The target was a DUF7673 domain-containing protein from Burkholderiales.

Target sequence: MDDTSDVGRVIDAFFLYTQRATPATEKGAQALDRLLRLAEHHDSGQVARVAGFIASVHDGATFRWDPFELRMLDVEISDDMLACLDALRWGRHDLHRLVPDGERRVLQVLRAWGLVPTAARPDAGGPR

Starting minibinder sequence: SRLARKFLRMFLELENEEDVEELFEEIGRLVGRVIPEPIQRHIRALFRAYQREKGSWSGRDFERFKERALKFFERVIKELQ

In silico complex, binder last:
Amino acid sequence: MDDTSDVGRVIDAFFLYTQRATPATEKGAQALDRLLRLAEHHDSGQVARVAGFIASVHDGATFRWDPFELRMLDVEISDDMLACLDALRWGRHDLHRLVPDGERRVLQVLRAWGLVPTAARPDAGGPR
Amino acid sequence: SRLARKFLRMFLELENEEDVEELFEEIGRLVGRVIPEPIQRHIRALFRAYQREKGSWSGRDFERFKERALKFFERVIKELQ
Repeated sequence: MDDTSDVGRVIDAFFLYTQRATPATEKGAQALDRLLRLAEHHDSGQVARVAGFIASVHDGATFRWDPFELRMLDVEISDDMLACLDALRWGRHDLHRLVPDGERRVLQVLRAWGLVPTAARPDAGGPR
Repeated sequence: SRLARKFLRMFLELENEEDVEELFEEIGRLVGRVIPEPIQRHIRALFRAYQREKGSWSGRDFERFKERALKFFERVIKELQ
């Protein structure tokens, strides 16, 4: 067995995966915490988009998210959304599990913003 | 570590890919969480590659594999903790 074998390539791929996934997961958890704070404490139109994003990364089967919304957000917010997606793609953890009280906070944000499944969502409302 | 050697022994005793689920269940039981799917995929890929290649290995090749696979399972445990 040598380093160019299929076994060697699989082992190397796993170590590469762990080297990338860990920092991305940590950054994504911190990003989700910041986005939750925005959705918990503000009621602007931009923050409505943040709440919708949080819903989609928590339950994408129920809550659809439009990637073109990234163009409509302050850079700091869109950077945090990208960090959440980068963490999500590695699949190591549900991000809410890595944020203090994450599941409760996510569910409270969904409730406060009146987020329910709809066929169309042209404007997100403020907290309800 | 003792857990990594246990998991390697279980891995070496598997006969087919369906039996890899037994290894996932034991790892999950001992580390206290379900193994994330990306890690499951890497372990399955390792099993498939091992099964394809082991028939051509010398004893020295097999010992080298065990050394590398032990480090692989040590890292699996670390990633789950």

All structures and changes in binding described here were computed predictions rather than laboratory measurements.

## Round 1: Position 36

Binder Pro36 was mutated to Thr, and the variant ranked level with its parent, the best design so far. In this loop, proline had rested against target Arg92, whereas threonine found no stable partner. Binder Arg33 also lost hydrogen bonds to target Arg92 and His93, while binder Glu53 gained contact with target Ser5. The rearrangement brought no net benefit, and the starting design remained the parent.

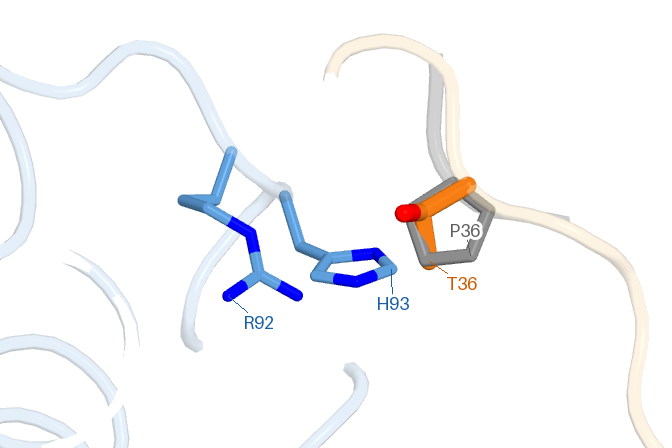
Pro36 to Thr near target Arg92 and His93, with the old side chain in gray, the new one in orange and target residues in blue. These views use one predicted model apiece and draw its polar contacts as dashes; the description keeps to bonds found in a majority of the models.

## Round 2: Positions 68, 72 and 79

Three mutations were combined in binder helix 4: Arg68 to Asn, Phe72 to Met and Glu79 to Leu. Predicted affinity decreased sharply, and the variant was discarded.

No reliable bound structure emerged, so only the old contacts offered clues. Arg68 had formed salt bridges with target Asp3 and Asp12 and lain against Met1 and Ile11. Phe72 had covered target Ile11 and Phe14, and Glu79 had engaged target Thr18, Thr22 and Arg92. The mutations removed charge pairing and an aromatic surface together, so the loss could not be assigned to any one of them.

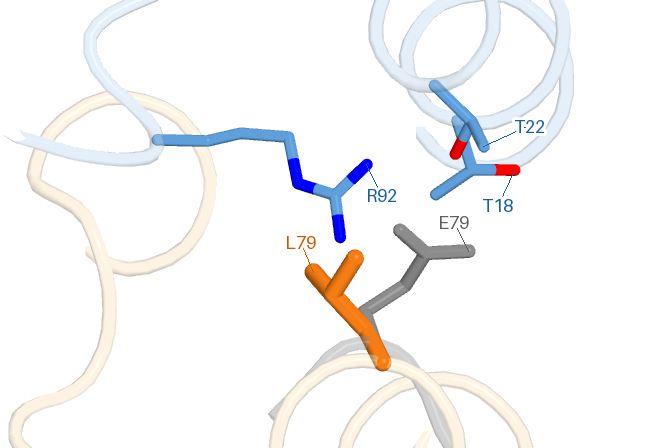
Glu79 to Leu, overlaid on the parent's pose beside target Thr18, Thr22 and Arg92.

## Round 3: Position 79

When binder Glu79 alone was changed to Pro, the modelled interaction became stronger. Glutamate had touched target Thr18, hydrogen-bonded to Thr22 and formed both a salt bridge and a backbone hydrogen bond with Arg92. Proline instead lay against Arg92 and made a backbone hydrogen bond to target His93, while binder Arg75 let go of target Thr18.

Proline disrupts helices, but so near the chain's end it may have usefully reshaped the last turn. Evidently the Glu79 salt bridge was dispensable. This variant became the parent.

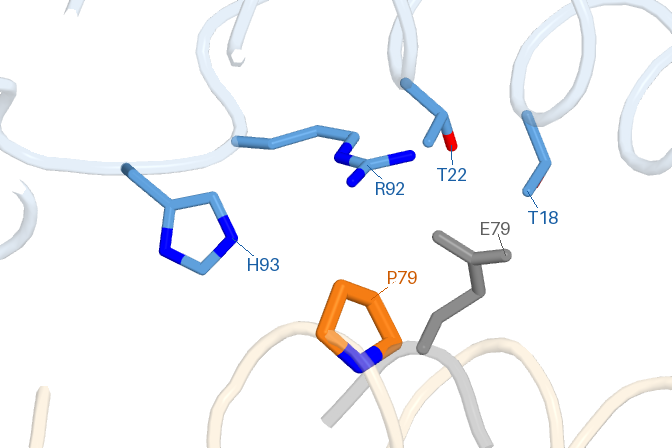
Glu79 to Pro, with target Thr18, Thr22, Arg92 and His93.

## Round 4: Position 57

Mutation of binder Trp57 to Met was predicted to be tolerated, without any gain. The loop tryptophan had spanned target Met1 and Val7, and the smaller methionine reached only Val7. Binder Leu46 and Phe65 picked up contacts with target Val7 and Ile11, respectively, perhaps offsetting the packing lost here and at binder Glu53 and Arg64. Trp57 was retained.

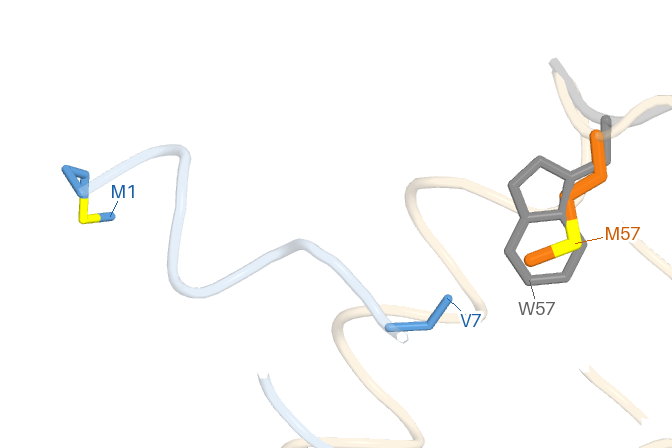
Trp57 to Met beside target Met1 and Val7.

## Round 5: Position 52

Replacing Arg52 with Asn in binder helix 3 left predicted affinity essentially unchanged. The short, neutral side chain gave up the salt bridge to target Asp6, and another between binder Arg64 and target Asp3 also disappeared. Ion pairs exposed to water often contribute little, which may have been the case here. The parent was kept.

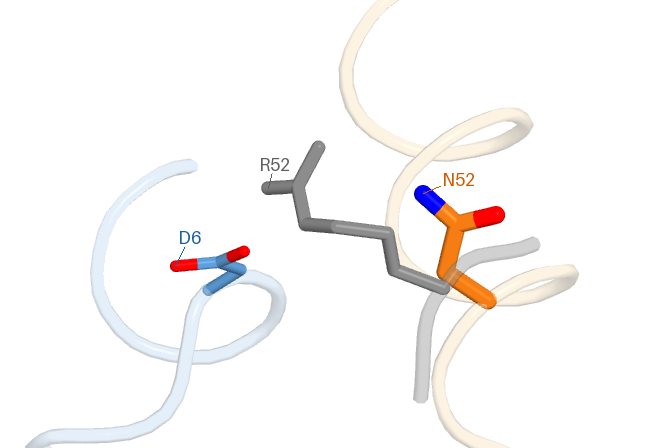
Arg52 to Asn near target Asp6.

## Round 6: Position 53

With binder Glu53 mutated to Tyr, the design ranked far lower and was dropped. Glutamate, on helix 3, had nestled against target Asp6 and Val7 and hydrogen-bonded to their backbone, despite the negative charge of Asp6 nearby.

A carboxylate is well suited to accepting bonds from free backbone NH groups at the start of a helix, where these residues lay. A bulky phenol probably could not take over that role, although the variant yielded no dependable complex in which to check.

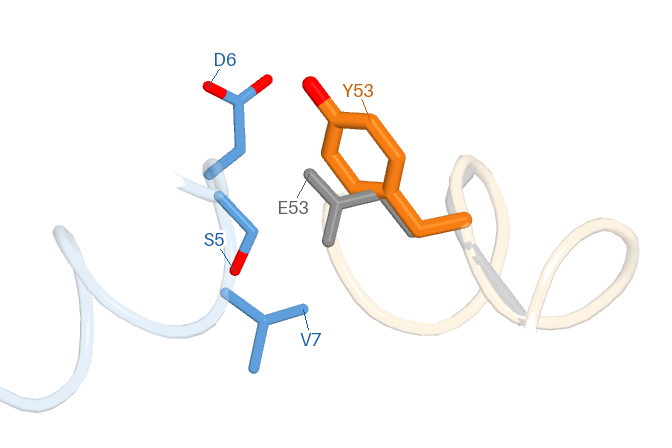
Glu53 to Tyr, overlaid on the parent's pose beside target Ser5, Asp6 and Val7.

## Round 7: Position 36

Binder Pro36 to Thr was tested again, now alongside Pro79, and was predicted to be advantageous. Threonine settled against target Gly91 and hydrogen-bonded to its backbone, something a proline side chain cannot do. Binder Ile39 gained contact with target Tyr17, and binder Arg75 recovered its bond to target Thr18, although Pro79 lost its contacts with target Arg92 and His93.

The parents in rounds 1 and 7 differed only at position 79, so the value of threonine depended on that background, perhaps through how the target loop was approached. Thr36 was carried forward.

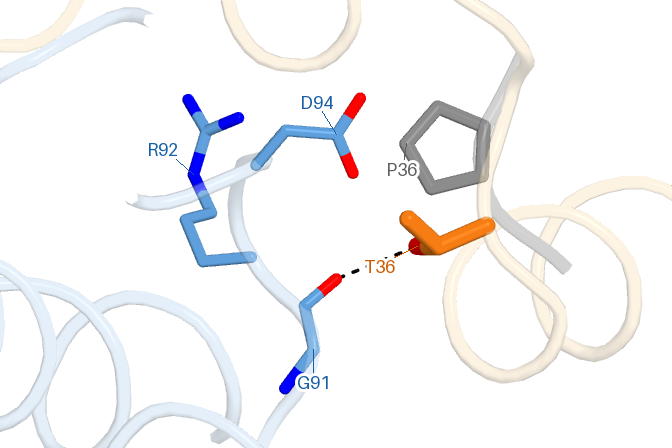
Pro36 to Thr, with target Gly91, Arg92 and Asp94.

## Round 8: Position 61

Lengthening binder Asp61 to Glu made no appreciable difference to the ranking. Both residues, in helix 4, touched target Met1 and hydrogen-bonded to its backbone, though glutamate did so through its own main chain. With charge and partner preserved, there was little to distinguish them, and Asp61 stayed.

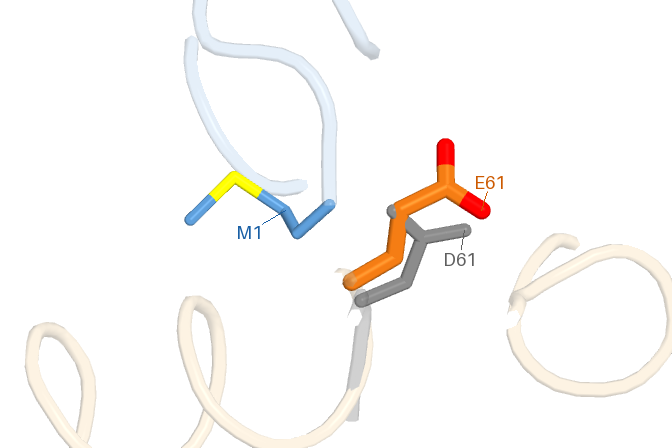
Asp61 to Glu beside target Met1.

## Round 9: Position 76

Binder Val76 was trimmed to Ala, and the modelled interaction held steady. From helix 4, alanine still reached target Phe14, suggesting that the extra methyl groups of valine were not needed. Elsewhere, binder Pro38 gained contact with target Gly91 as binder Ile39 lost it with target Tyr17. The mutation was not adopted.

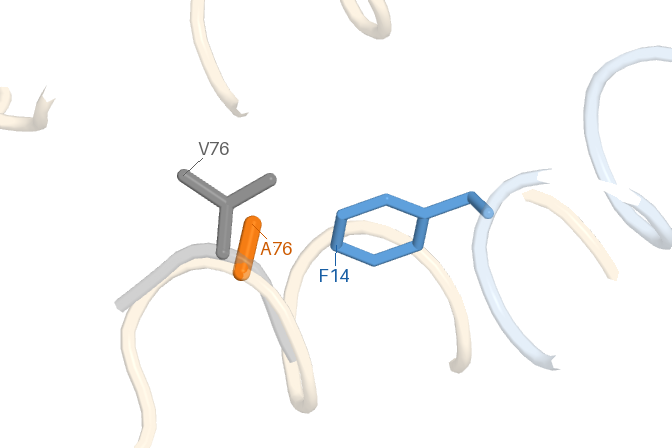
Val76 to Ala next to target Phe14.

## Round 10: Position 42

Mutating His42 to Trp in binder helix 3 increased predicted affinity. Histidine had contacted target Phe14 and Tyr17. Tryptophan kept both and extended to Val10 and Ala13, along the same face of the target helix.

The larger, more hydrophobic ring probably covered this largely nonpolar patch more completely. That seemed to outweigh the contacts lost between binder Pro38 and target Tyr17 and between binder Phe72 and target Ile11. Trp42 passed into the new parent.

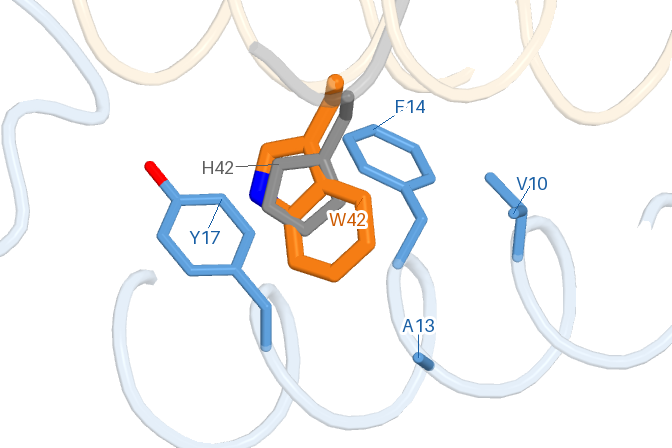
His42 to Trp, with target Val10, Ala13, Phe14 and Tyr17.

## Round 11: Positions 30, 33 and 75

The binder received Leu30 to Glu in helix 2, Arg33 to Ala in the following loop and Arg75 to Gly in helix 4. The variant ranked higher, and all three were carried forward.

Position 30 had no persistent target contact in either form. Arg33 had contacted target His93 and Arg97 but placed a positive charge close to Arg92, and alanine kept only the Arg97 contact. Gly75 surrendered the arginine's contacts with target Phe14, Phe15 and Thr18 while preserving a backbone hydrogen bond to Arg92. Binder Val31 gained a backbone hydrogen bond to target Arg97, and binder Leu80 lost contact with target Thr25 and Leu98.

Reduced positive charge near the target's arginines was a plausible explanation, but no mutation was tested separately.

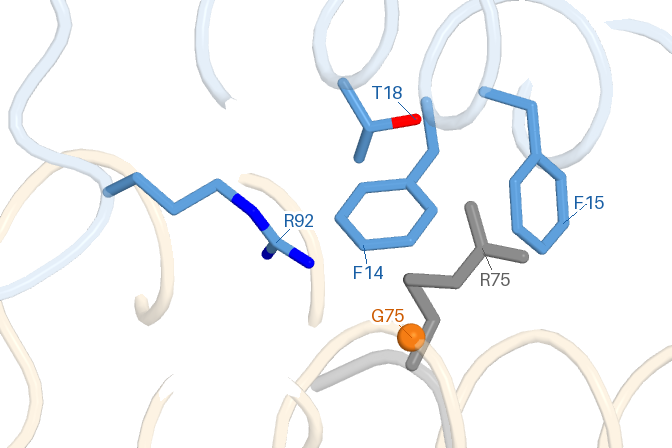
Arg75 to Gly, with target Phe14, Phe15, Thr18 and Arg92.

## Round 12: Position 57

Binder Trp57 was changed to Gln, and the variant ranked alongside the parent. The polar side chain held neither target Met1 nor Val7, and the bond from binder Val31 to target Arg97 also lapsed. Together with round 4, this suggested that packing from position 57 added little. The parent was unchanged.

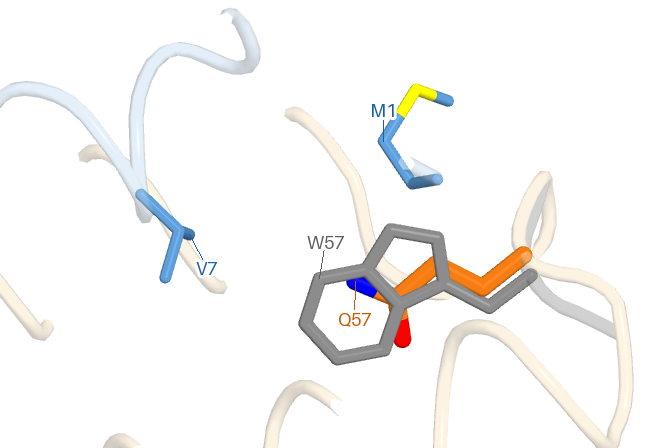
Trp57 to Gln near target Met1 and Val7.

## Round 13: Position 80

Exchanging binder Leu80 for Asp proved neutral in the prediction. At the end of helix 4, leucine had leaned on target His93. Aspartate hydrogen-bonded to that histidine, formed a salt bridge with target Arg92 and touched Thr25. However, binder Val31 and Pro79 lost contacts with target Arg97 and Arg92, respectively, which may have cancelled any benefit. Leu80 was kept.

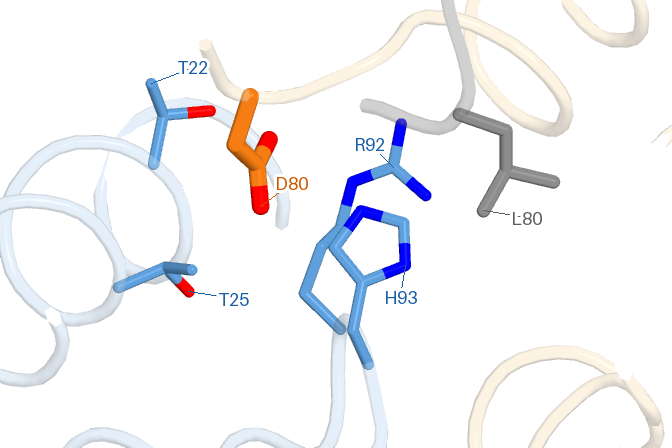
Leu80 to Asp, with target Thr22, Thr25, Arg92 and His93.

## Round 14: Position 46

Enlarging binder Leu46 to Trp was predicted to be severely damaging. Both side chains contacted target Val10 and Ile11 from helix 3, so the added bulk found no new partner. Meanwhile, binder Ala45 came away from target Val10 and binder Val76 from target Phe14. Unlike position 42, this site was probably already filled, and the indole may have wedged the surfaces apart. The mutation was rejected.

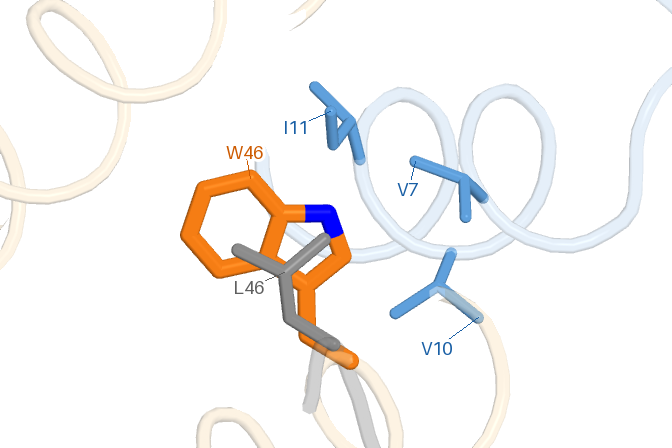
Leu46 to Trp beside target Val7, Val10 and Ile11.

## Round 15: Position 78

Reversing the charge of binder Lys78 by mutation to Glu neither strengthened nor weakened the modelled interaction noticeably. Lysine, late in helix 4, had only grazed target Arg92. Glutamate formed a salt bridge with it and a backbone hydrogen bond to target His93. As in round 13, an apparently favorable ion pair earned nothing, perhaps because water competed for both charges. Lys78 remained.

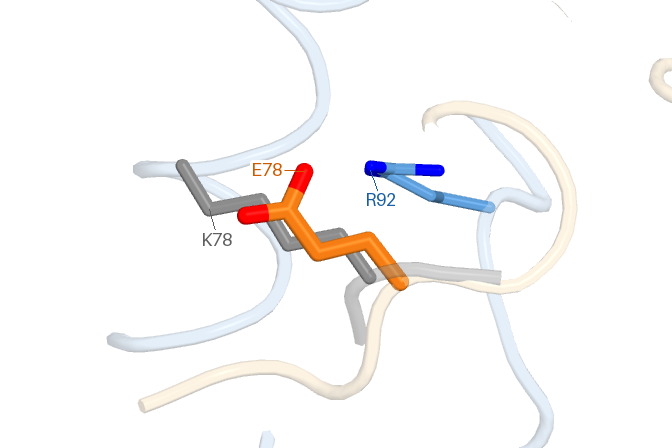
Lys78 to Glu near target Arg92.

## Round 16: Position 38

After binder Pro38 was mutated to Tyr, predicted affinity fell steeply. Proline, at the start of helix 3, had sat against target Gly91. Tyrosine also reached target Trp90 and Arg92 and hydrogen-bonded to Thr18, but binder Val31 and Ala33 lost target Arg97, and binder Thr36 lost target His93. The large ring may have displaced the preceding binder loop, or the helix may have needed proline's rigidity. Pro38 was retained.

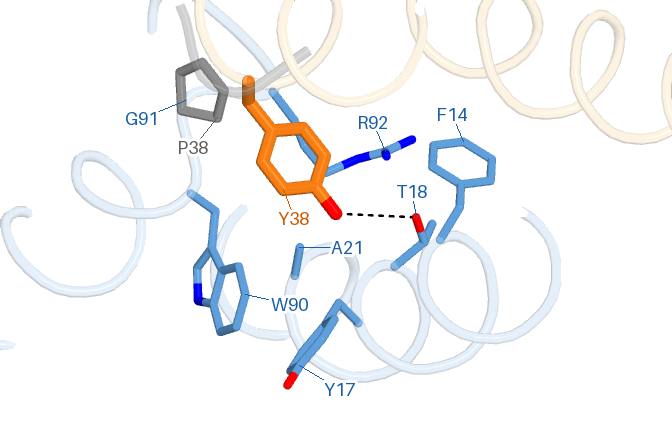
Pro38 to Tyr, with target Phe14, Tyr17, Thr18, Ala21, Trp90, Gly91 and Arg92.

## The resulting design

The best design was the round 11 variant, which ranked far above the start and had a confidently predicted interface. It carried Glu30, Ala33, Thr36, Trp42, Gly75 and Pro79.

Final sequence: SRLARKFLRMFLELENEEDVEELFEEIGREVGAVITEPIQRWIRALFRAYQREKGSWSGRDFERFKERALKFFEGVIKPLQ

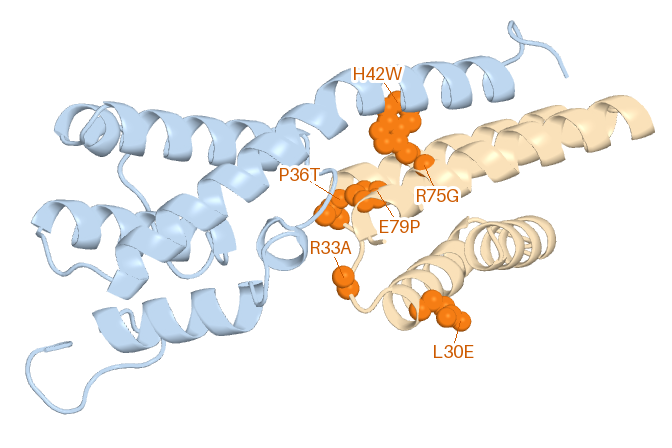
The final complex, with the target in pale blue, the binder in pale orange and side chains that differ from the start as orange spheres.

## What the target wanted from a binder

The predictions favored closely fitted nonpolar coverage of the target helix running from Val7 to Tyr17. This meant a large aromatic ring at binder position 42, a moderate aliphatic side chain at 46 and no more than alanine or valine at 76. They also favored Glu53 against the backbone of target Asp6 and Val7. Binder Arg68 and Phe72 appeared worth preserving, although neither was tested alone.

Around target Gly91 to Arg97, the predictions preferred compact residues and backbone hydrogen bonds: binder Pro38, Pro79 and, with the latter present, Thr36. Removing the binder's arginines at 33 and 75 was favorable as part of a combined change. Extra salt bridges to target Arg92 offered no predicted gain, and binder positions 52, 57 and 61 accepted the substitutions tried. The changes to avoid were bulky aromatics at binder positions 38, 46 and 53, even where they appeared to add contacts.